The target is YbcN, a DNA base-flipping protein from Gammaproteobacteria: FRMVLKPWREKRSLSQNALSHMWYSEISEYLISRGKTFATPAWVKDALKHTYLGYETKDLVDVVTGDITTIQSLRHTSDLDTGEMYVFLCKVEAWAMNIGCHLTIPQSSEFQQLRDKQEA

The starting binder is an antibody Fv: VH: QVQLVQSGAEVKKPGSSVKVSCKASGYTENQDPFSWVRQAPGQGLEYLGIIISFLGLANYNEKFKGRVTITADKSTSTAYMELSSLRSEDTAVYYCARPGGKGLSGNIPFGVWGQGTMVTVSS VL: DVVMTQSPLSLPVTLGQPASISCRSSQSLLYKNGPSPLYWFQQRPGQSPRRLIYKVSKRDSGVPDRFSGSGSGTDFTLKISRVEAEDVGVYYCMQHLHYPPTFGQGTKLEIK

Predicted starting complex, target first:
């Protein structure tokens, strides 16, 4: 008989990133129902990231000449820490509510758990 | 910190149109939407609609759909509300508002209000 | 549209005494994801509205702690524990759960 000491792992809840993609779909459906037929989930994602997350700089190298071109590339949500992602999602939720779109927040989601901590 | 400055008072004849501007001045970390609300003299507040600022997406109170157009100019941080086919009942102070407040309450609607624009419709 | 009904519409109060304003909605404001999106605004004479309370009970920054909000479902209350001269004005509740957002008709608070 031996006692095994392992890092404690909590049960996985719906991650903030997974919640964001659910929200892009919900927002897309809402906007399409309001006549904005261009508002696909991908469009919604990019628009909200542009609005509330912004861009980072990338250098591209021409493999033939060695010339460097600097471009702006939209930040990835996968690069955010937990707190930054929480702030982004709060902005997305508020934006959606302002236009009458009531997003789904599962009680077991990481976002809701973080909100309970912040608002307690 | 952030202020909403609206265009000046207007006197209009019935059947005409009015366009009120609302400019956000001061620092803004995000491009929050602009909402429009009106208040007839001695009366309460009535919501007109919202523009999602630089995206050009508007949502209206159905009561005013067909007469109200809300637009925005991203380069100047300015929203516009145009009301057509004016009637005497449209005489009111027109306010713009946006989300505002400290911390996370900064995302909550109607936190920052413009000074109001009196629109008088008389023959 | 959701009708928001305030009571009383006129509220004369002696300085230093409490005041209570009721707001009732024609439809439930229970929100599946948290506190109801129910707000209170103050409009002082000659000024634009100012948000006091958001999400039923949360005070905005700079709002004195003598202001408190409560309620659930269809019934909501704004209380002022001790009325001061600067509290004179009209108070509005607003719901933002059902589109369009709608306001109560207002409660005029006066010092008698």
């Amino acid at each position: 008989f031996r006692m095994v000491l392992k890092p404690w792992r909590e049960k996985r809840s719906l991650s903030q990133n997974a919640l964001s993609h659910m929200w892009y779909s919900e927002i897309s459906e809402y906007l399409i129902s309001r006549g904005k037929t261009f508002a696909t989930p991908a469009w919604v994602k990019d628009a909200l990231k542009h609005t509330y997350l912004g861009y980072e700089t990338k250098d591209l190298v021409d493999v033939v000449t060695g010339d460097i071109t600097t471009i702006q590339s939209l930040r990835h949500t996968s690069d955010l820490d937990t707190g930054e992602m929480y702030v982004f999602l709060c902005k997305v939720e508020a934006w959606a509510m302002n236009i009458g779109c009531h997003l789904t927040i599962p009680q077991s989601s990481e976002f809701q758990q973080l909100r309970d901590k912040q608002e307690a | 910190q952030v202020q909403l400055v609206q265009s000046g008072a207007e006197v209009k004849k019935p059947g005409s149109s009015v366009k009120v501007s609302c400019k956000a001045s001061g620092y803004t970390e995000n491009q929050d939407p602009f909402s429009w609300v009106r208040q007839a003299p001695g009366q309460g507040l009535e919501y007109l609609g919202i523009i999602i600022s630089f995206l050009g997406l508007a949502n209206y109170n159905e009561k005013f759909k067909g007469r109200v157009t809300i637009t925005a100019d991203k380069s100047t941080s300015t929203a516009y509300m145009e009301l057509s086919s004016l009637r005497s009942e449209d005489t009111a102070v027109y306010y713009c508002a946006r989300p505002g407040g400290k911390g996370l309450s900064g995302n909550i609607p109607f936190g920052v209000w413009g000074q109001g624009t009196m629109v008088t419709v008389s023959s | 549209d959701v009708v928001m009904t305030q009571s009383p519409l006129s509220l004369p109060v002696t300085l230093g005494q409490p005041a209570s304003i009721s707001c009732r909605s024609s439809q439930s404001l229970l929100y599946k994801n948290g506190p109801s999106p129910l707000y209170w605004f103050q409009q002082r004479p000659g000024q634009s509205p100012r948000r006091l309370i958001y999400k039923v009970s949360k005070r905005d920054s700079g709002v004195p702690d003598r202001f408190s909000g409560s309620g659930s479902g269809t019934d909501f209350t704004l209380k002022i524990s001790r009325v001061e001269a600067e509290d004179v004005g009209v108070y509005y509740c607003m719901q933002h759960l059902h589109y369009p957002p709608t306001f109560g008709q207002g409660t005029k608070l006066e010092i008698k």

Binder residues carry H: or L: for the heavy or light chain, target residues have no prefix, and numbering is sequential along each chain. At the start, CDR-H2 covers a largely helical surface including Trp43, Trp95 and Ile99, and reaches Lys36 in a loop. CDR-H3 lies near Ala94, while the light chain meets Met97 and the loop from His102 to Ile105. All structures and binding effects here are computed by a model, not measured.

## Candidate 1

How does H:Ile50Val/H:Ala58Lys/L:Tyr99Asn, in CDR-H2 and CDR-L3, compare with the start?

It ranks far lower, so the start remains the incumbent. H:Ile50 originally touches Asn98 and L:Tyr99 touches Ile99, but the variant cannot be placed reliably, leaving the cause unclear.

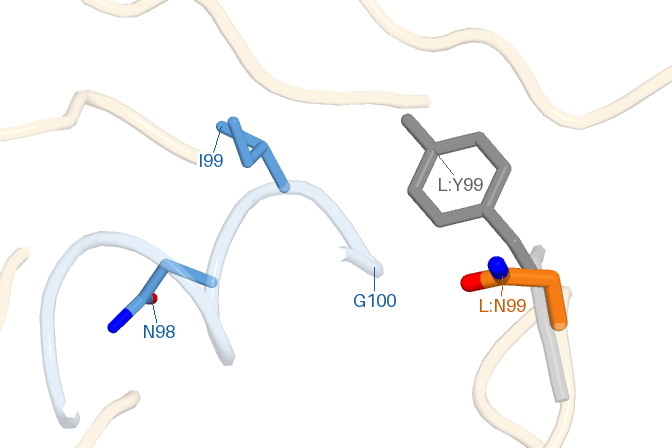
L:Tyr99Asn is shown with the old side chain gray, the new one orange, and target residues Asn98, Ile99 and Gly100 blue. In every panel, a dashed line is a polar contact in that particular model; a bond that most other predictions lack is treated as absent in the text.

## Candidate 2

What does H:Leu57Asp do in CDR-H2?

It ranks higher and becomes the incumbent. Leucine lies against Leu31, Lys36, Phe38 and Trp43; aspartate keeps only Lys36 but forms a salt bridge with it. Pairing that charge probably outweighs the lost hydrophobic contact, and H:Phe54 also gains Trp43 and Leu48.

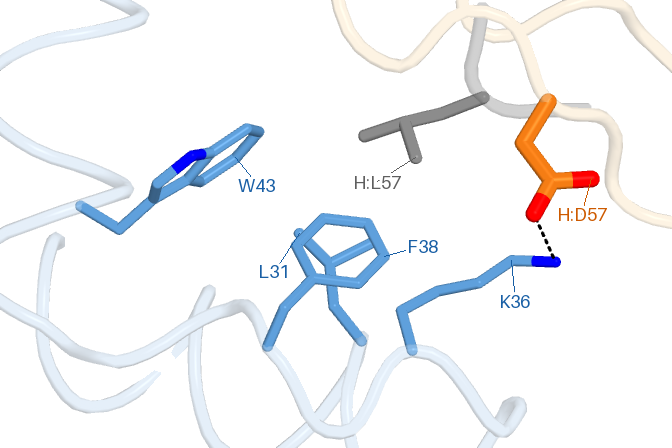
H:Leu57Asp is shown with Leu31, Lys36, Phe38 and Trp43.

## Candidate 3

What follows from lengthening that side chain with H:Asp57Glu?

The rank hardly moves, and aspartate stays. Glutamate makes the same salt bridge to Lys36, suggesting that charge matters more here than length.

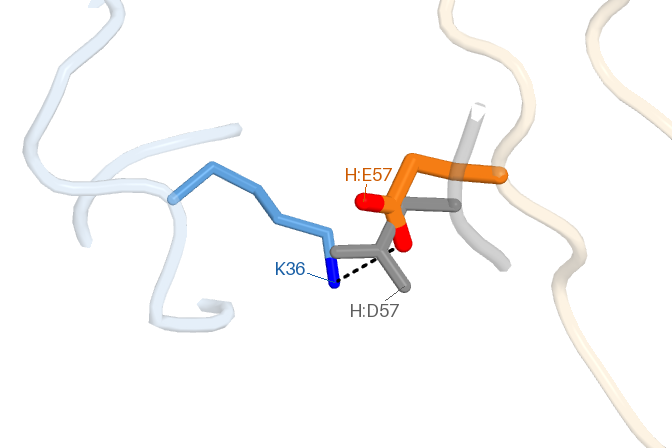
H:Asp57Glu appears beside Lys36.

## Candidate 4

How does L:Tyr99Ile fare in CDR-L3?

It ranks about level and is not adopted. In the incumbent, tyrosine rests on Arg34; isoleucine meets Tyr30 instead, perhaps an even trade along the same helix.

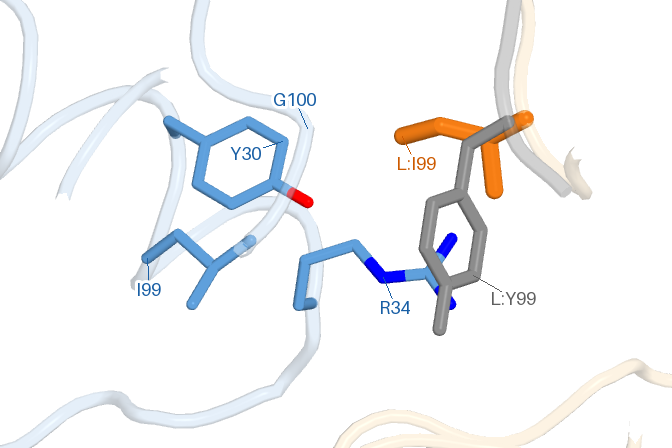
L:Tyr99Ile is shown with Tyr30, Arg34, Ile99 and Gly100.

## Candidate 5

Where does L:Asn33Ser, in CDR-L1, place the design?

This candidate ranks higher and takes over. Asparagine hydrogen-bonds to the backbone of Leu103 and Ile105. Serine keeps the Ile105 bond and adds contact with Thr104, while L:Tyr31 picks up the bond to Leu103. The smaller side chain may let the two loops fit together better.

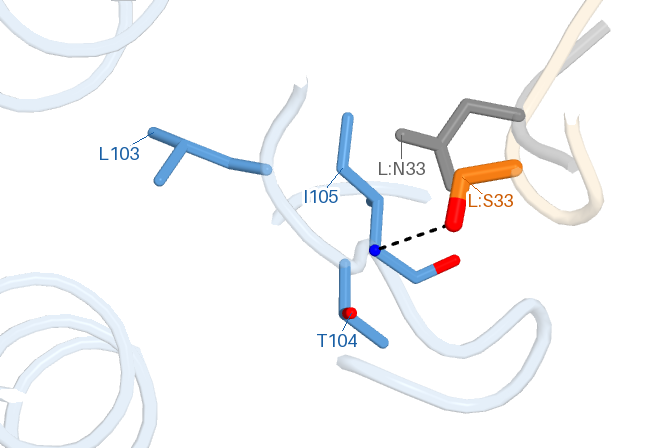
L:Asn33Ser appears with Leu103, Thr104 and Ile105.

## Candidate 6

What comes of H:Phe54Leu/H:Asn107Gln/H:Ile108Ser, spanning CDR-H2 and CDR-H3?

The combination ranks higher, and all three are carried forward. H:Leu54 keeps Thr51 and Trp95 but gives up Trp43, Ala47 and Leu48. H:Gln107 preserves asparagine's contacts, and H:Ser108 only grazes Met97, which L:Lys55 now reaches. These contacts do not readily explain the gain or single out a substitution.

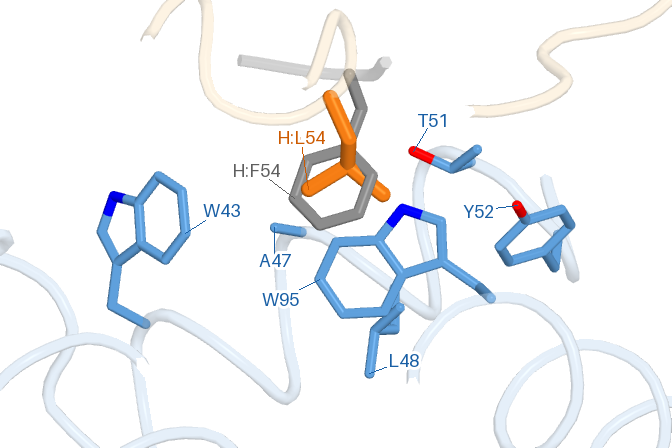
H:Phe54Leu is shown with Trp43, Ala47, Leu48, Thr51 and Trp95.

## Candidate 7

What happens with the lone reversion H:Gln107Asn?

It ranks much the same, so glutamine stays. Both residues touch Ala94 and bond to Asn98 through their own backbone. The preceding gain therefore probably comes from H:Phe54Leu, H:Ile108Ser or both.

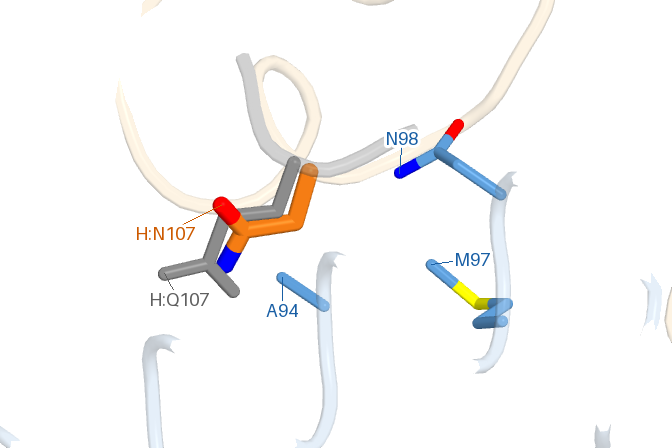
H:Gln107Asn appears with Ala94, Met97 and Asn98.

## Candidate 8

How does L:Tyr99Leu compare with the incumbent?

It ranks far lower and is dropped. Leucine leaves Arg34 for Ile99 and Gly100, and the binder shifts, separating H:Pro33 and H:Ile50 from Ile99. Unlike isoleucine earlier, it finds no hold on the helix bearing Tyr30 and Arg34, which may explain the difference.

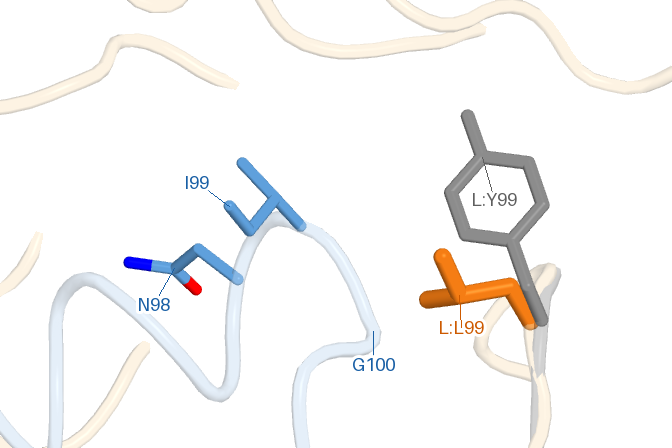
L:Tyr99Leu is shown near Asn98, Ile99 and Gly100, with the old binder overlaid on the new pose.

## Candidate 9

What is the effect of H:Ser108Tyr/L:Ser33Leu/L:Tyr39Ile, in CDR-H3 and CDR-L1?

The incumbent stays, as this set ranks far lower. H:Tyr108 gains Met97, but L:Ile39 loses tyrosine's faint touch there, and L:Leu33 has no hydroxyl to bond with the Ile105 backbone. That lost bond is a plausible cause, though not an isolated one.

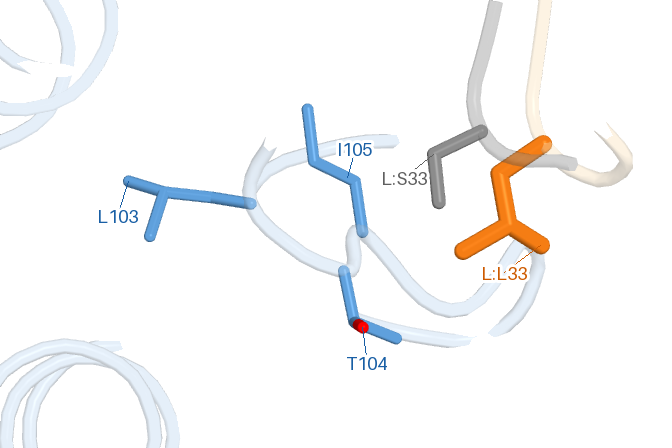
L:Ser33Leu appears with Leu103, Thr104 and Ile105.

## Candidate 10

How does L:Pro37Arg fare in CDR-L1?

The rank is essentially unchanged, and proline remains. Arginine keeps the His102 contact, reaches Met97 and forms a salt bridge with Glu93. The cost of desolvating and ordering a long charged side chain may cancel these additions.

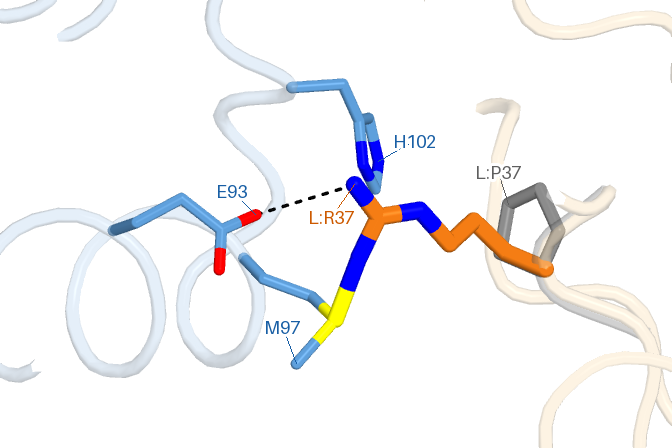
L:Pro37Arg is shown with Glu93, Met97 and His102.

## Candidate 11

What results from H:Asp32Glu/H:Leu55His/H:Pro99Gly, one in each heavy-chain CDR?

Together they rank far lower and are discarded. H:Glu32 loses aspartate's hydrogen bond to Trp95, H:His55 trades Leu31 for Phe38, and H:Gly99 scarcely reaches Asn98, where proline rests. Any of these could contribute.

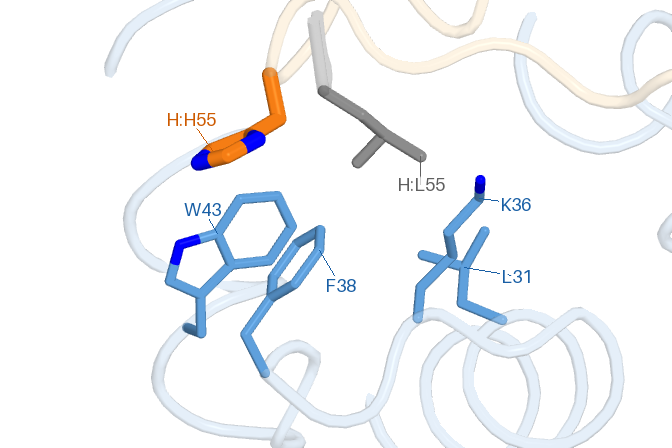
H:Leu55His appears with Leu31, Lys36, Phe38 and Trp43.

## Candidate 12

Where does H:Gln107Trp/L:Ser33Thr/L:Tyr99Glu land?

It ranks far lower, leaving the incumbent in place. Tryptophan adds Cys90, but threonine misses the Ile105 backbone bond despite its hydroxyl, and glutamate loses Arg34 despite its opposite charge. Their individual effects cannot be separated.

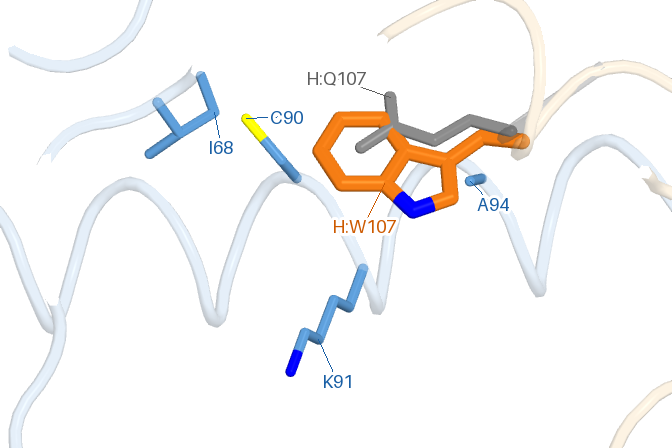
H:Gln107Trp is shown near Ile68, Cys90, Lys91 and Ala94, with the old binder overlaid on the new pose.

## Candidate 13

What about H:Asn30Ser/H:Pro99Tyr/L:Leu97Tyr, in CDR-H1, CDR-H3 and CDR-L3?

This candidate ranks far lower and is set aside. The original residues touch Thr51, Asn98 and His102, respectively. The tyrosines might crowd the interface, but without a dependable pose that remains a guess.

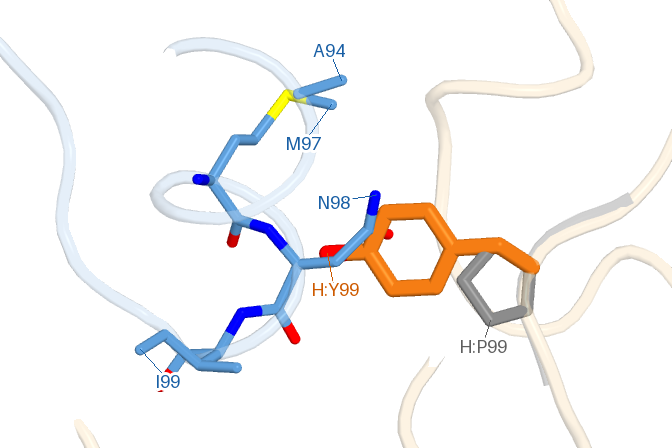
H:Pro99Tyr is shown near Ala94, Met97, Asn98 and Ile99, with the variant overlaid on the earlier pose.

## Candidate 14

How does the design respond to H:Ala58Pro in CDR-H2?

It ranks far lower, so alanine stays. Alanine's backbone hydrogen bond to Lys36 disappears, as does the bond between neighbouring H:Asn59 and Lys36. Proline restricts the backbone and probably distorts this stretch.

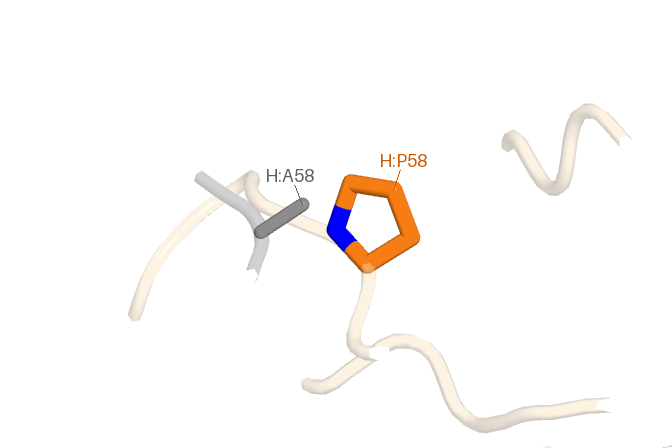
H:Ala58Pro is shown with no target residue near enough to draw.

## Candidate 15

What does H:Ile50Pro/H:Ser108Lys/L:Leu97Phe do?

The trio ranks far lower and is not kept. H:Pro50 loses Ile99, H:Lys108 finds no steady partner, and H:Asn59 lets go of Arg34 and Lys36. L:Phe97 retains His102 and adds a backbone bond to it. Proline may disturb CDR-H2, though it is not tested alone.

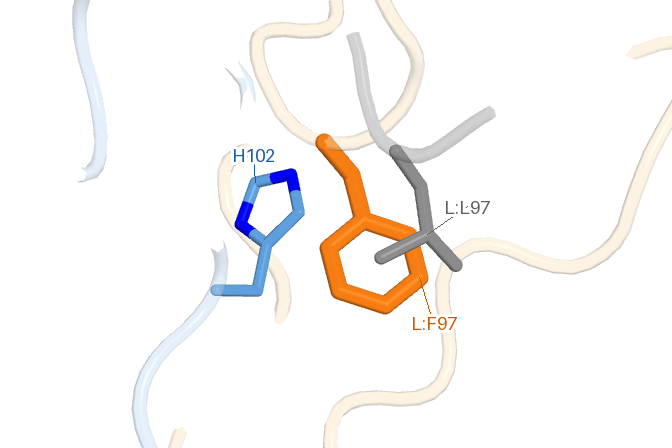
L:Leu97Phe appears beside His102.

## Candidate 16

How does the reversion L:Ser33Asn compare?

It ranks lower, and serine is retained. Asparagine regains bonds to Leu103 and Arg115, but L:Tyr31 loses its hold on Leu103. As in candidate 5, the fit of the whole loop seems to matter more than one residue's bonds.

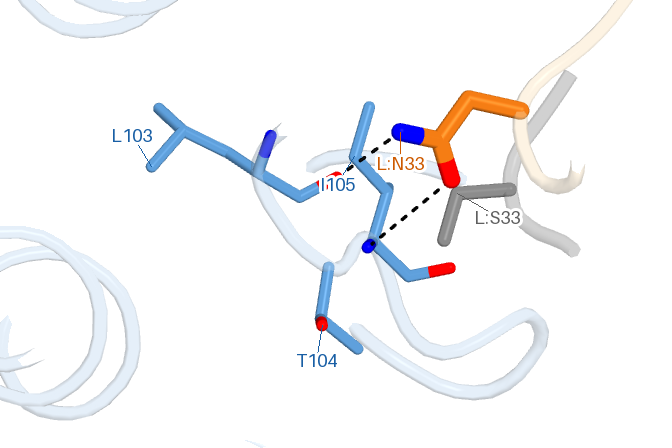
L:Ser33Asn is shown with Leu103, Thr104 and Ile105.

## Candidate 17

What follows from L:Tyr99Trp?

It ranks alongside the incumbent, which stays. Tryptophan lies against Arg34 as tyrosine does, suggesting that either aromatic face suits the arginine.

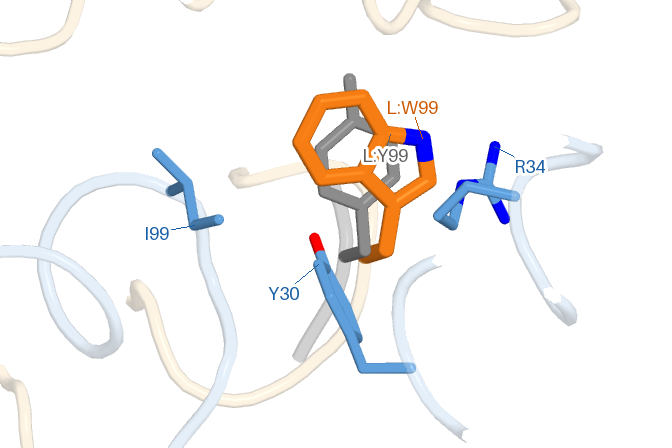
L:Tyr99Trp appears with Tyr30, Arg34 and Ile99.

## What this target wants

The best design is candidate 6, which ranks far higher than the start and has a confidently predicted interface. It carries H:Phe54Leu/H:Leu57Asp/H:Asn107Gln/H:Ile108Ser/L:Asn33Ser: VH: QVQLVQSGAEVKKPGSSVKVSCKASGYTENQDPFSWVRQAPGQGLEYLGIIISLLGDANYNEKFKGRVTITADKSTSTAYMELSSLRSEDTAVYYCARPGGKGLSGQSPFGVWGQGTMVTVSS VL: DVVMTQSPLSLPVTLGQPASISCRSSQSLLYKSGPSPLYWFQQRPGQSPRRLIYKVSKRDSGVPDRFSGSGSGTDFTLKISRVEAEDVGVYYCMQHLHYPPTFGQGTKLEIK

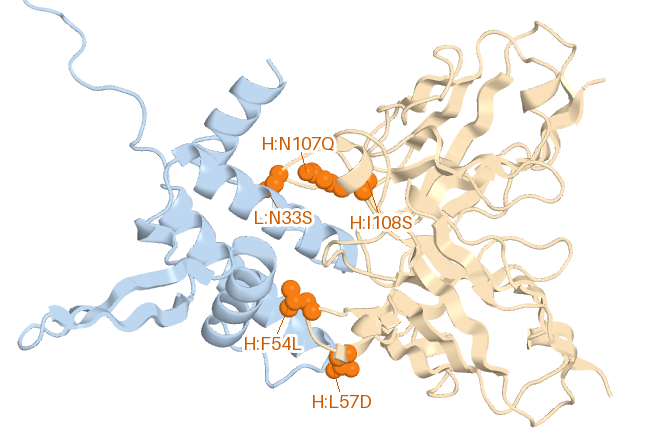
The final complex shows the target in pale blue, the binder in pale orange, and side chains changed from the start as orange spheres.

The predictions favor an acidic residue at H:57 paired with Lys36, supported by hydrogen bonds from H:Ala58 and H:Asn59. Nearby, hydrophobic H:Ile50, H:Ile52, H:Leu54 and H:Leu55 cover the patch formed by Leu31, Trp43, Trp95 and Ile99. Leucine at H:54 and serine at H:108 are supported only together, while either asparagine or glutamine serves at H:107.

On the light chain, they favor a small, polar serine at L:33 against the Ile105 backbone, with L:Tyr31 holding Leu103. At L:99, tyrosine or tryptophan suits Arg34, and isoleucine is tolerated in an earlier incumbent.

They argue against proline at H:58, leucine at L:99 and asparagine at L:33. Replacing H:Ile50 or H:Pro99 also looks risky, although that evidence comes only from combined substitutions. An added salt bridge, as at L:37, does not by itself ensure better predicted binding.